The target is a DUF4296 domain-containing protein from a Cyclobacteriaceae bacterium.

Target sequence: MACGQSNKHGKIMTHEQMVNYLIQLHIAEAQVQNLRLKKDSSMIVFDIYEKYLLEKNELSDTLFVNSYNYYLKNPIELETIYEAVVDSISVRKSKEDVLK

Starting nanobody, numbered sequentially along the chain: QVQLQESGGGLVQAGGSLRLSCAASGSISDIDLMGWYRQAPGKQRELVAHSSKDGDTDYADSVKGRFTISRDNAKNTVYLQMNSLKPEDTAVYYCNAFSLSSDSGLKQYWGQGTQVTVSS

Backbone model:
């Protein structure tokens, strides 16, 4: 198994975990932006929201940072993750527009 | 629906202390973050302090060491102990709460505000 052979660097989030978490994070960022707070306040609220998302997904900040750095070194995998994120957000936006 | 009710504002001389309270009622089991903002005349509303459900706190630099936020989760009430008050602390203080859920996402609630006036 390819992921098992690269496990010598510790625990890493799977591709599916990355896509799912990044979707939630992008939505959270947009929701915080919609509050129209000053930059400092927005950063504080977003930090709390990020902690909420990590806990809800049974992730740690360290696990996410290590996983993100791992995928940064693997640009084809990172591109595939972001394509899935963009596709999922695009589908969600299309459903929202139709319901309007 | 969440309703926020503030108390404890008033007039105080510089160097004095006040304690603000804010009680949340309604659908309150989902409130993850409660805190205080303030707005002085002619200025934008600014963060004073937040307290999370888990006890994490954040403070504006201008109030660190003088103000202490605390929270009673059983009562869904947040408190702001304000010590060593300065005329610059004069403002309307607003209770603020954020609720997070998988269904609704992030929702924000505001109290009506309470006036704090610090005379020199």
């Amino acid at each position: 198994m390819a992921c098992g052979q690269s496990n010598k660097h510790g625990k890493i989030m799977t591709h599916e975990q990355m896509v799912n978490y990044l979707i939630q994070l992008h939505i959270a960022e947009a929701q915080v932006q919609n509050l129209r707070l000053k930059k400092d306040s927005s950063m504080i609220v977003f930090d709390i929201y990020e902690k909420y998302l990590l806990e809800k997904n049974e992730l740690s900040d360290t696990l996410f940072v290590n996983s993100y750095n791992y995928y940064l070194k693997n640009p084809i995998e990172l591109e595939t993750i972001y394509e899935a994120v963009v596709d999922s957000i695009s589908v969600r936006k299309s459903k929202e527009d139709v319901l309007k | 629906q969440v309703q926020l009710q503030e108390s404890g504002g008033g007039l105080v001389q510089a160097g004095g202390s006040l304690r603000l309270s804010c009680a949340a009622s309604g659908s309150i089991s989902d409130i993850d973050l409660m805190g205080w903002y303030r707005q002085a005349p002619g200025k934008q509303r600014e963060l004073v302090a937040h307290s999370s459900k888990d006890g994490d706190t954040d403070y504006a630099d201008s109030v660190k060491g003088r103000f202490t936020i605390s929270r009673d989760n059983a009562k869904n009430t947040v408190y702001l102990q304000m010590n060593s008050l300065k005329p610059e602390d004069t403002a309307v203080y607003y209770c603020n709460a954020f609720s997070l859920s998988s269904d609704s996402g992030l929702k924000q609630y505001w109290g009506q505000g309470t006036q704090v006036t610090v005379s020199s």

Every structure and outcome here comes from a predictive model, and no binding was measured.

## Step 1: position 30

What does D30R, in the binder's CDR1, do to the starting design?

It is expected to help greatly, and becomes the incumbent, the best design so far. The model cannot place the starting nanobody reliably, but after the swap R30 rests against target Y52. Arginine's long side chain may reach an aromatic face that short, acidic aspartate cannot.

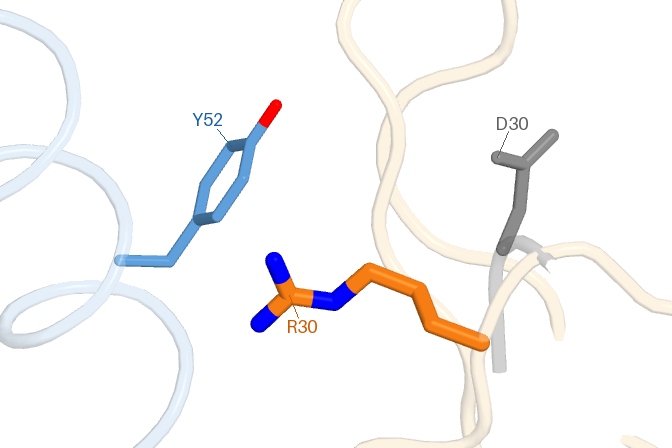
D30R near target Y52, with the old side chain gray, the new one orange and target residues blue. Dashes in these pictures mark polar contacts in a single prediction; a bond that most other predictions lack is treated as absent in the text.

## Step 2: position 32

How does D32V, also in CDR1, compare with the incumbent?

It ranks lower and is dropped. Valine sits against target I48, which aspartate only grazes. However, binder R30 leaves target Y52, binder L100 leaves I48, and binder D56 loses its salt bridge to target K51. These losses may outweigh the local gain.

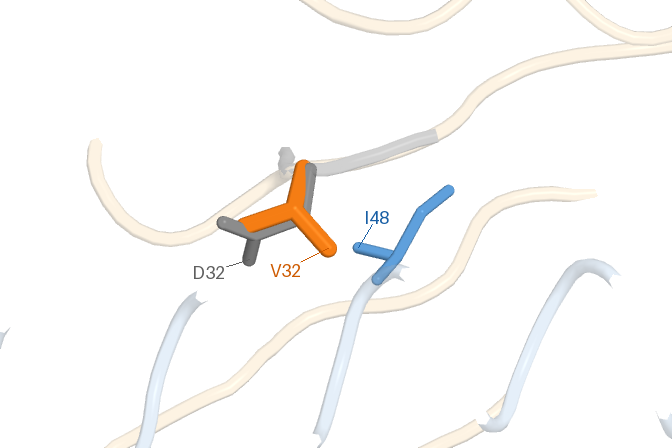
D32V beside target I48.

## Step 3: position 100

What follows from L100F in the binder's CDR3?

The modelled interface deteriorates, so leucine stays. Both side chains lie against target I48, Y49 and Y52. Binder S102 gains contact with target K56, but binder Y37 loses its hydrogen bond to target S41 and binder L106 leaves target V45. The larger ring may disturb the surrounding fit.

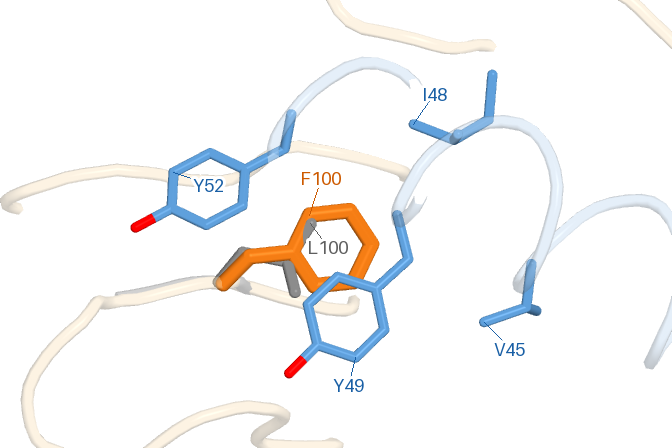
L100F with target V45, I48, Y49 and Y52.

## Step 4: position 108

How does the binder fare with Q108I in CDR3?

It ranks far lower, and the swap is discarded. Isoleucine touches target L35 just as glutamine does, while binder H50 parts from target I44 and the salt bridge from binder D56 to target K51 disappears. The local contact does not explain so large a fall.

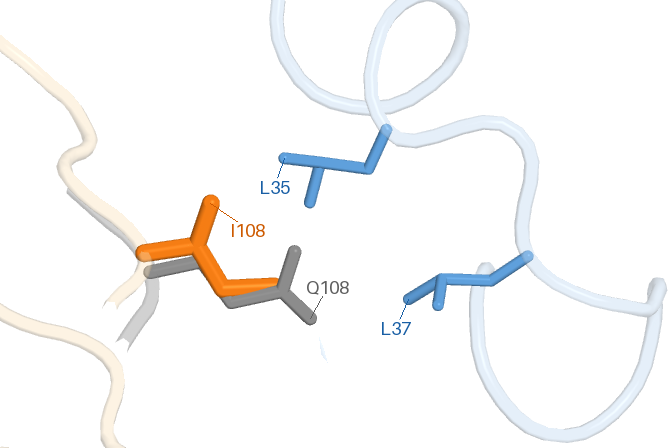
Q108I near target L35 and L37.

## Step 5: position 106

What is the effect of L106F in CDR3?

It is expected to hurt badly and is not kept. Binder L106 nestles among target V32, L35, V45 and Y49, and its backbone hydrogen-bonds to target Q31. With phenylalanine, the model finds no dependable binding arrangement. A rigid ring may not fit a hollow that suits leucine.

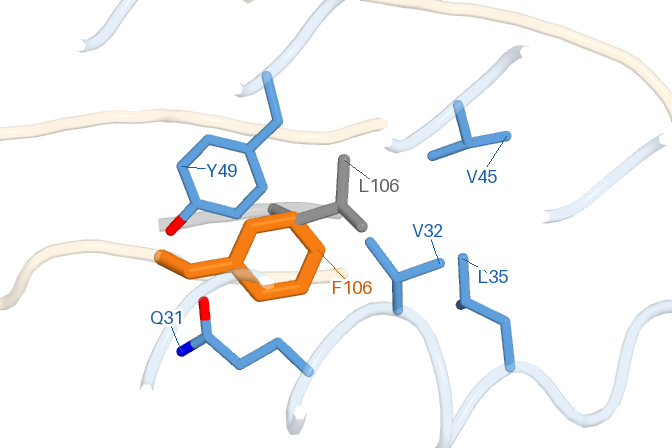
L106F among target Q31, V32, L35, V45 and Y49.

## Step 6: positions 56 and 105

Where does D56A/G105I, spanning CDR2 and CDR3, rank?

Lower than the incumbent, so the pair is set aside. Alanine removes the salt bridge to target K51 and makes no lasting contact, while position 105 only brushes target Q31 and Y49 before and after.

The backbone hydrogen bond to target Y52 moves from binder S102 to S101, and binder S104 gains backbone bonds to target Q31 and Y49. Binder L100 loses target I48, and binder L106 loses target V32. Neither swap can be blamed alone.

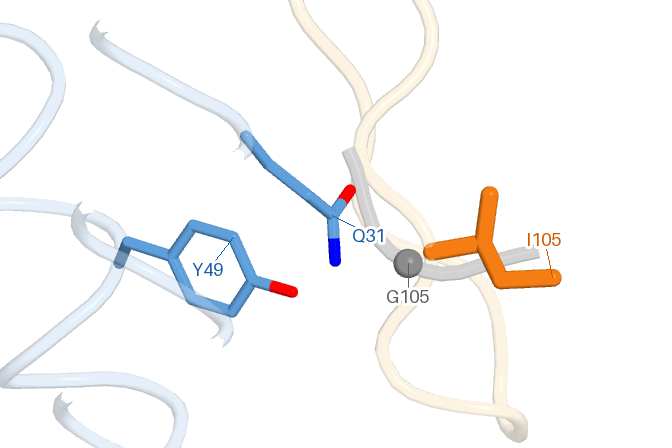
G105I near target Q31 and Y49.

## Step 7: position 108

What happens with Q108W in CDR3?

The modelled interface deteriorates sharply, and glutamine remains. Binder Q108 lies against target L35, whereas the tryptophan variant cannot be placed with confidence. Since isoleucine also fares poorly, bulk alone is an unlikely explanation; this position may need glutamine's polarity or slender shape.

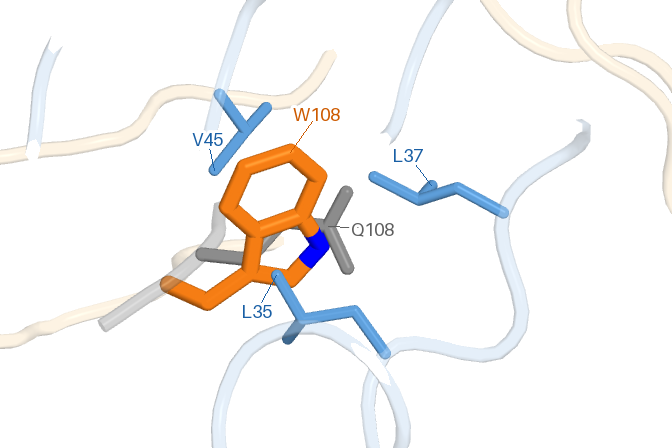
Q108W with target L35, L37 and V45.

## Step 8: positions 98 and 105

How does F98I/G105I, both in CDR3, compare?

It ranks higher, and both swaps join D30R in the incumbent. Binder I98 keeps phenylalanine's contacts with target L35 and V45 and adds L37, so a branched aliphatic side chain may suit this hydrophobic patch. Position 105 still only skims target Q31 and Y49.

Elsewhere, binder D32 settles against target I48, framework L47 meets target K38, and binder H50 replaces Y37 as a hydrogen-bond partner of target S41. Binder R30 loosens from target Y52, and binder L33 from I48. The credit belongs to the pair, since neither swap is tested alone.

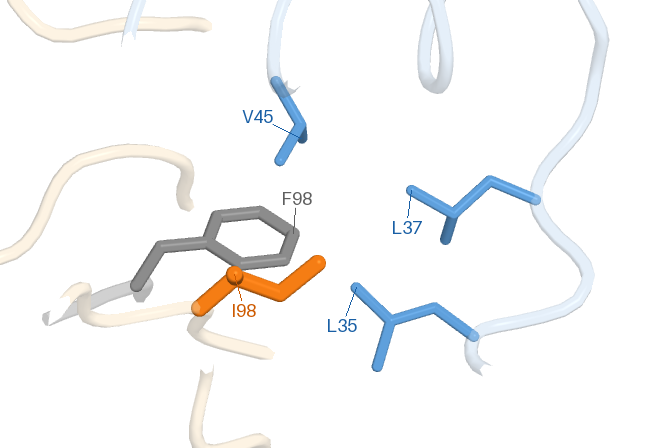
F98I with target L35, L37 and V45.

## Step 9: positions 30 and 103

What comes of R30F/D103P, in CDR1 and CDR3?

The pair is expected to hurt a great deal and is dropped. In the incumbent, binder R30 only grazes target I48 and Y52, and binder D103 grazes Y52, yet replacing both leaves the docking uncertain. Proline may restrict the loop, or arginine's charge may matter; these light contacts do not settle it.

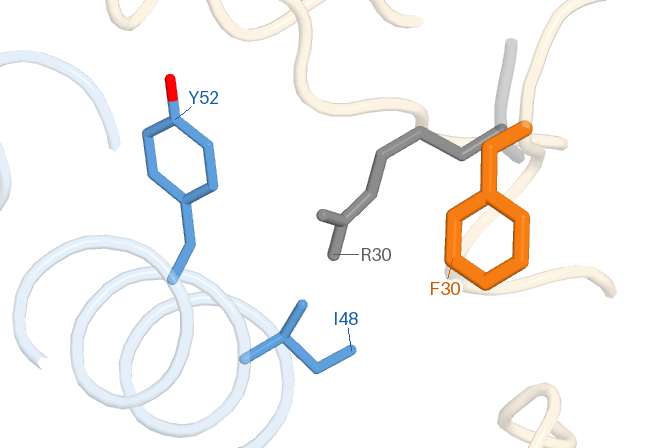
R30F near target I48 and Y52.

## Step 10: position 32

What does D32I do in CDR1?

The modelled interface improves, and the incumbent takes on this swap. Both side chains lie against target I48, but isoleucine offers a hydrophobic surface in place of a charge, which plausibly suits that neighbor. Hydrophobicity is not the whole answer, since valine ranks lower in step 2. Isoleucine's extra carbon may matter, as may the CDR3 swaps now present.

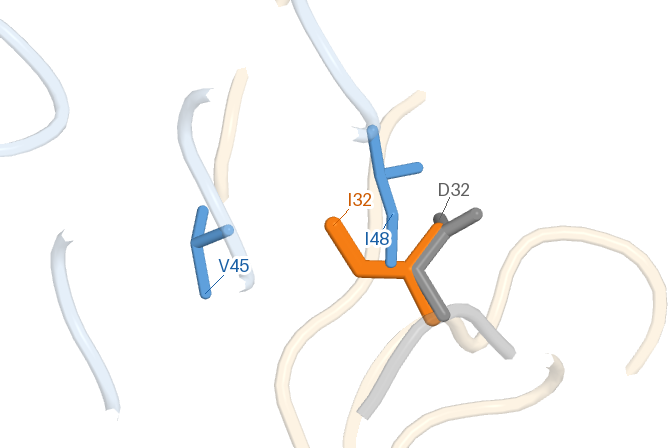
D32I beside target V45 and I48.

## Step 11: position 52

How does S52F, in the binder's CDR2, fare?

It ranks much lower, so serine stays. Serine hardly reaches target I44 and I48, while phenylalanine presses against target S41, I44 and V45. In exchange, binder L33 loses V45, binder L47 loses target K38, and binder H50 loses its hydrogen bond to S41. The ring seems to win its contacts by displacing others.

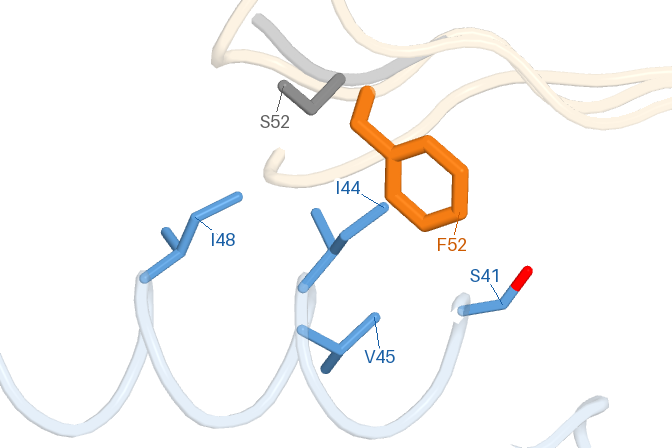
S52F with target S41, I44, V45 and I48.

## Step 12: positions 98 and 104

What is the result of I98S/S104G in CDR3?

The modelled interface deteriorates severely, and neither swap is kept. Binder I98 covers target L35 and L37, whereas serine scarcely reaches L35. Binder S104 rests against target Y49 and Y52, hydrogen-bonds to Y52 and K56, and makes backbone bonds to Q31 and Y49. Glycine retains only the backbone bond to Y49.

Binder H50 shifts from target S41 to L37, binder Y59 replaces L47 at target K38, and binder D54 meets target I48. Both swaps strip away contacts, so their shares of the decline are unclear.

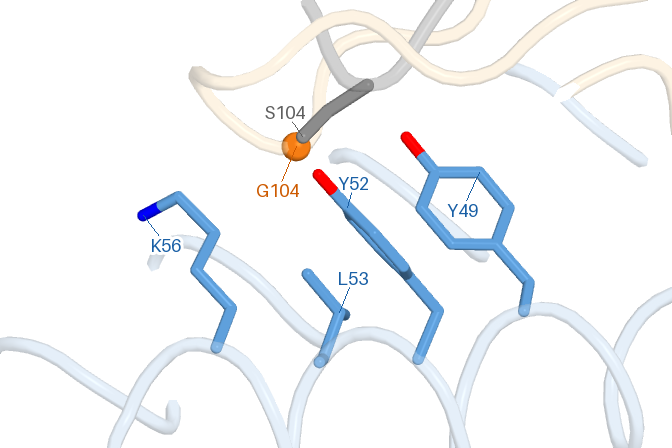
S104G with target Y49, Y52, L53 and K56.

## Step 13: positions 58 and 105

Where does D58W/I105F, in CDR2 and CDR3, stand against the incumbent?

It ranks lower and is discarded. Binder D58 forms a salt bridge with target K38 and hydrogen-bonds to the side chain and backbone of target S41, although it lies near the like-charged target D40. Tryptophan touches K38 and D40 and hydrogen-bonds to D40, but gives up the salt bridge and the S41 bonds.

Position 105 remains at the fringe of target Q31 and Y49, while binder D56 leaves target I44 and binder S104 loses its packing with target Y52. Losing aspartate's polar network is a plausible cause, though the swaps are not separated.

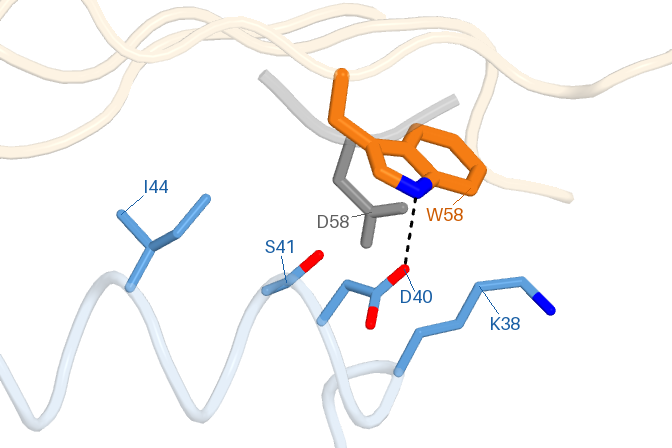
D58W with target K38, D40, S41 and I44.

## Step 14: position 100

What does L100D do in CDR3?

It is expected to hurt considerably, so leucine is retained. Leucine lies against target Y49 and Y52, while aspartate keeps only Y49. The whole binder shifts, and its L47, H50 and D56 lose their packing with target K38, S41 and I44, respectively. Taken with L100F, this suggests a site that prefers a medium-sized hydrophobic side chain.

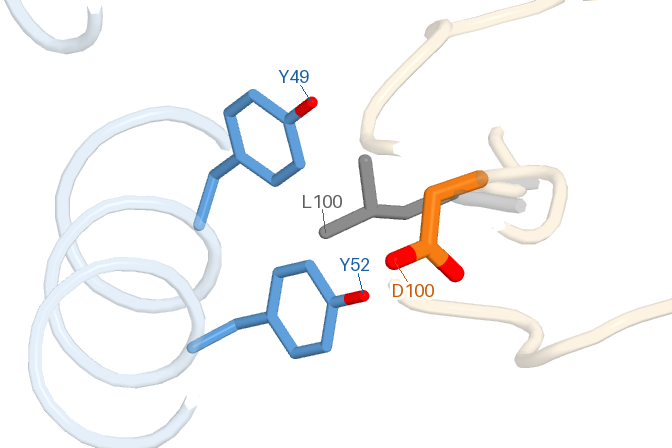
L100D beside target Y49 and Y52.

## Step 15: position 102

How does S102A, in CDR3, compare?

It ranks about level, and the incumbent stands. The hydrogen bond to target Y52 comes from the binder's backbone, so alanine keeps it. Binder S104 no longer rests against Y52, at little apparent cost. The hydroxyl at 102 seems dispensable.

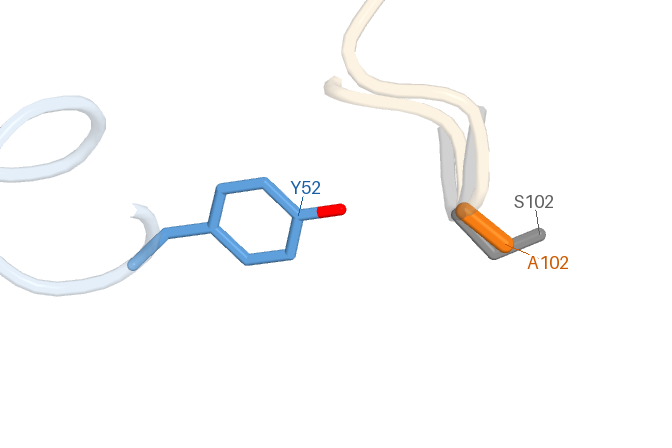
S102A near target Y52.

## Step 16: position 59

What follows from Y59W in CDR2?

The modelled interface is about as good as before, and the swap is not adopted. Binder Y59 only brushes target K38, while W59 forms a backbone hydrogen bond to it. That bond does not involve the ring, which may be why a larger aromatic adds little.

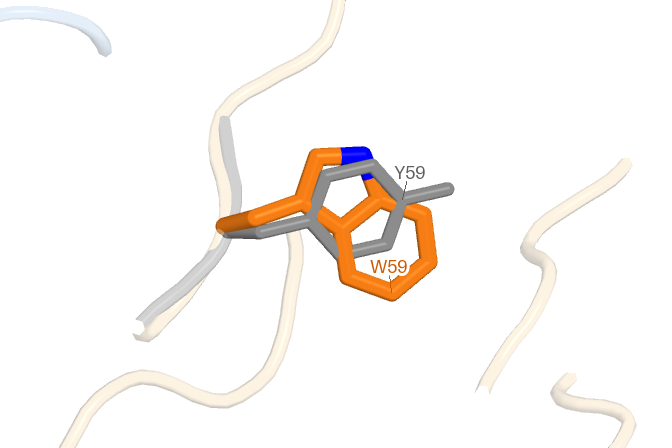
Y59W, with no target residue near enough to be drawn.

## Step 17: position 104

How does the binder fare with S104K in CDR3?

Little difference is expected, so serine stays. Lysine preserves the backbone bonds to target Q31 and Y49 and the packing with Y49. It gives up serine's contacts with target Y52 and K56, but hydrogen-bonds to target Q24 and reaches L53. The trade appears even, suggesting some freedom in the side chain as long as the backbone bonds hold.

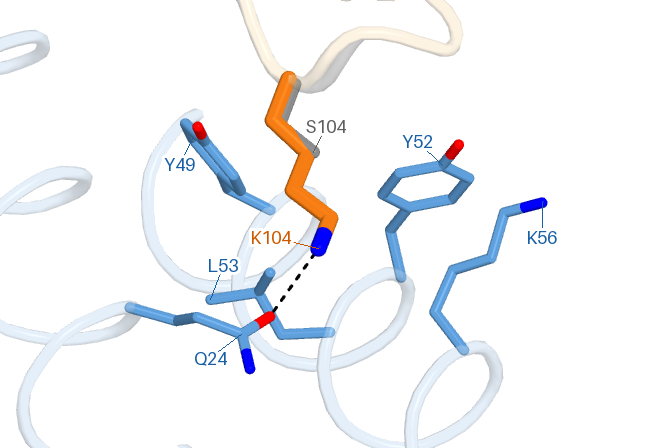
S104K with target Q24, Y49, Y52, L53 and K56.

## Step 18: position 106

What is the effect of L106T in CDR3?

The design ranks far lower, and the swap is dropped. Threonine keeps the backbone bond to target Q31, adds a side-chain bond to it, and still touches target L35 and Y49. It no longer reaches target V32 or V45. Binder H50 and D58 also lose some of their hold around target D40 and S41. A short polar side chain probably leaves the hydrophobic hollow underfilled.

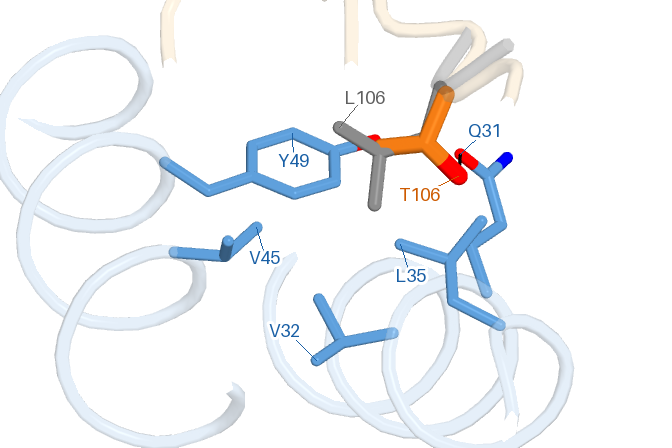
L106T among target Q31, V32, L35, V45 and Y49.

## Step 19: position 106

What happens with L106M in CDR3?

The modelled interface deteriorates markedly, and leucine remains. Methionine keeps the backbone bond to target Q31 and touches the same target residues: Q31, V32, L35, V45 and Y49. Binder S101 even gains a backbone bond to target Y52, so the contacts do not explain the fall. Alongside phenylalanine and threonine, the result suggests that leucine's particular branched shape matters.

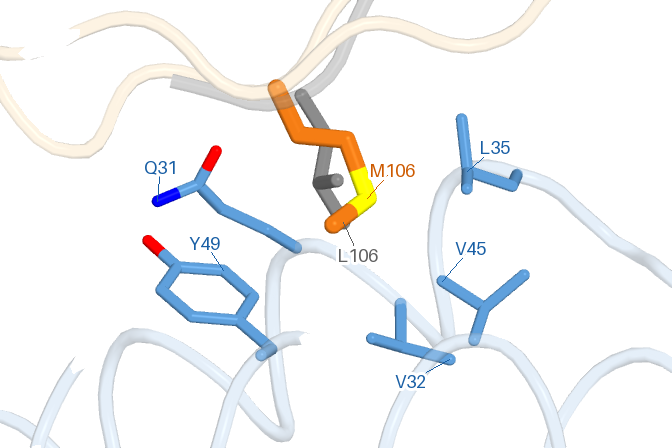
L106M among target Q31, V32, L35, V45 and Y49.

## What the target wants

The best design overall is D30R/D32I/F98I/G105I, which ranks far higher than the start and has a confidently predicted interface.

Final sequence: QVQLQESGGGLVQAGGSLRLSCAASGSISRIILMGWYRQAPGKQRELVAHSSKDGDTDYADSVKGRFTISRDNAKNTVYLQMNSLKPEDTAVYYCNAISLSSDSILKQYWGQGTQVTVSS

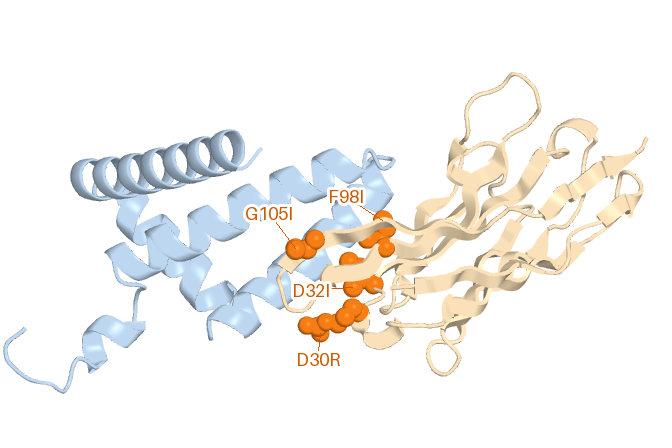
The final complex, with the target pale blue, the binder pale orange and side chains that differ from the start as orange spheres.

The predictions favor medium-sized aliphatic side chains against the target's largely helical, hydrophobic face. In the binder, that means L106 among target V32, L35, V45 and Y49, L100 against Y49 and Y52, and I32 against I48. Binder I98, adopted together with the peripheral I105, covers target L35 and L37, and binder L33 meets V45.

Around this core, the predictions favor a polar rim. Binder D58 pairs with target K38 and S41, supported by binder L47 and H50, while binder D56 rests against target I44. The binder's backbone at 102, 104 and 106 holds target Y52, Y49 and Q31. Arginine is favored over aspartate at binder position 30, and glutamine over the hydrophobic residues tried at 108, though the final contacts explain neither preference.

Binder positions 59, 102 and 104 tolerate the single swaps tried. The predictions disfavor aromatic rings at binder positions 52, 100, 106 and 108, an acidic residue at 100, and every tested replacement of L106, even one that reaches the same target residues.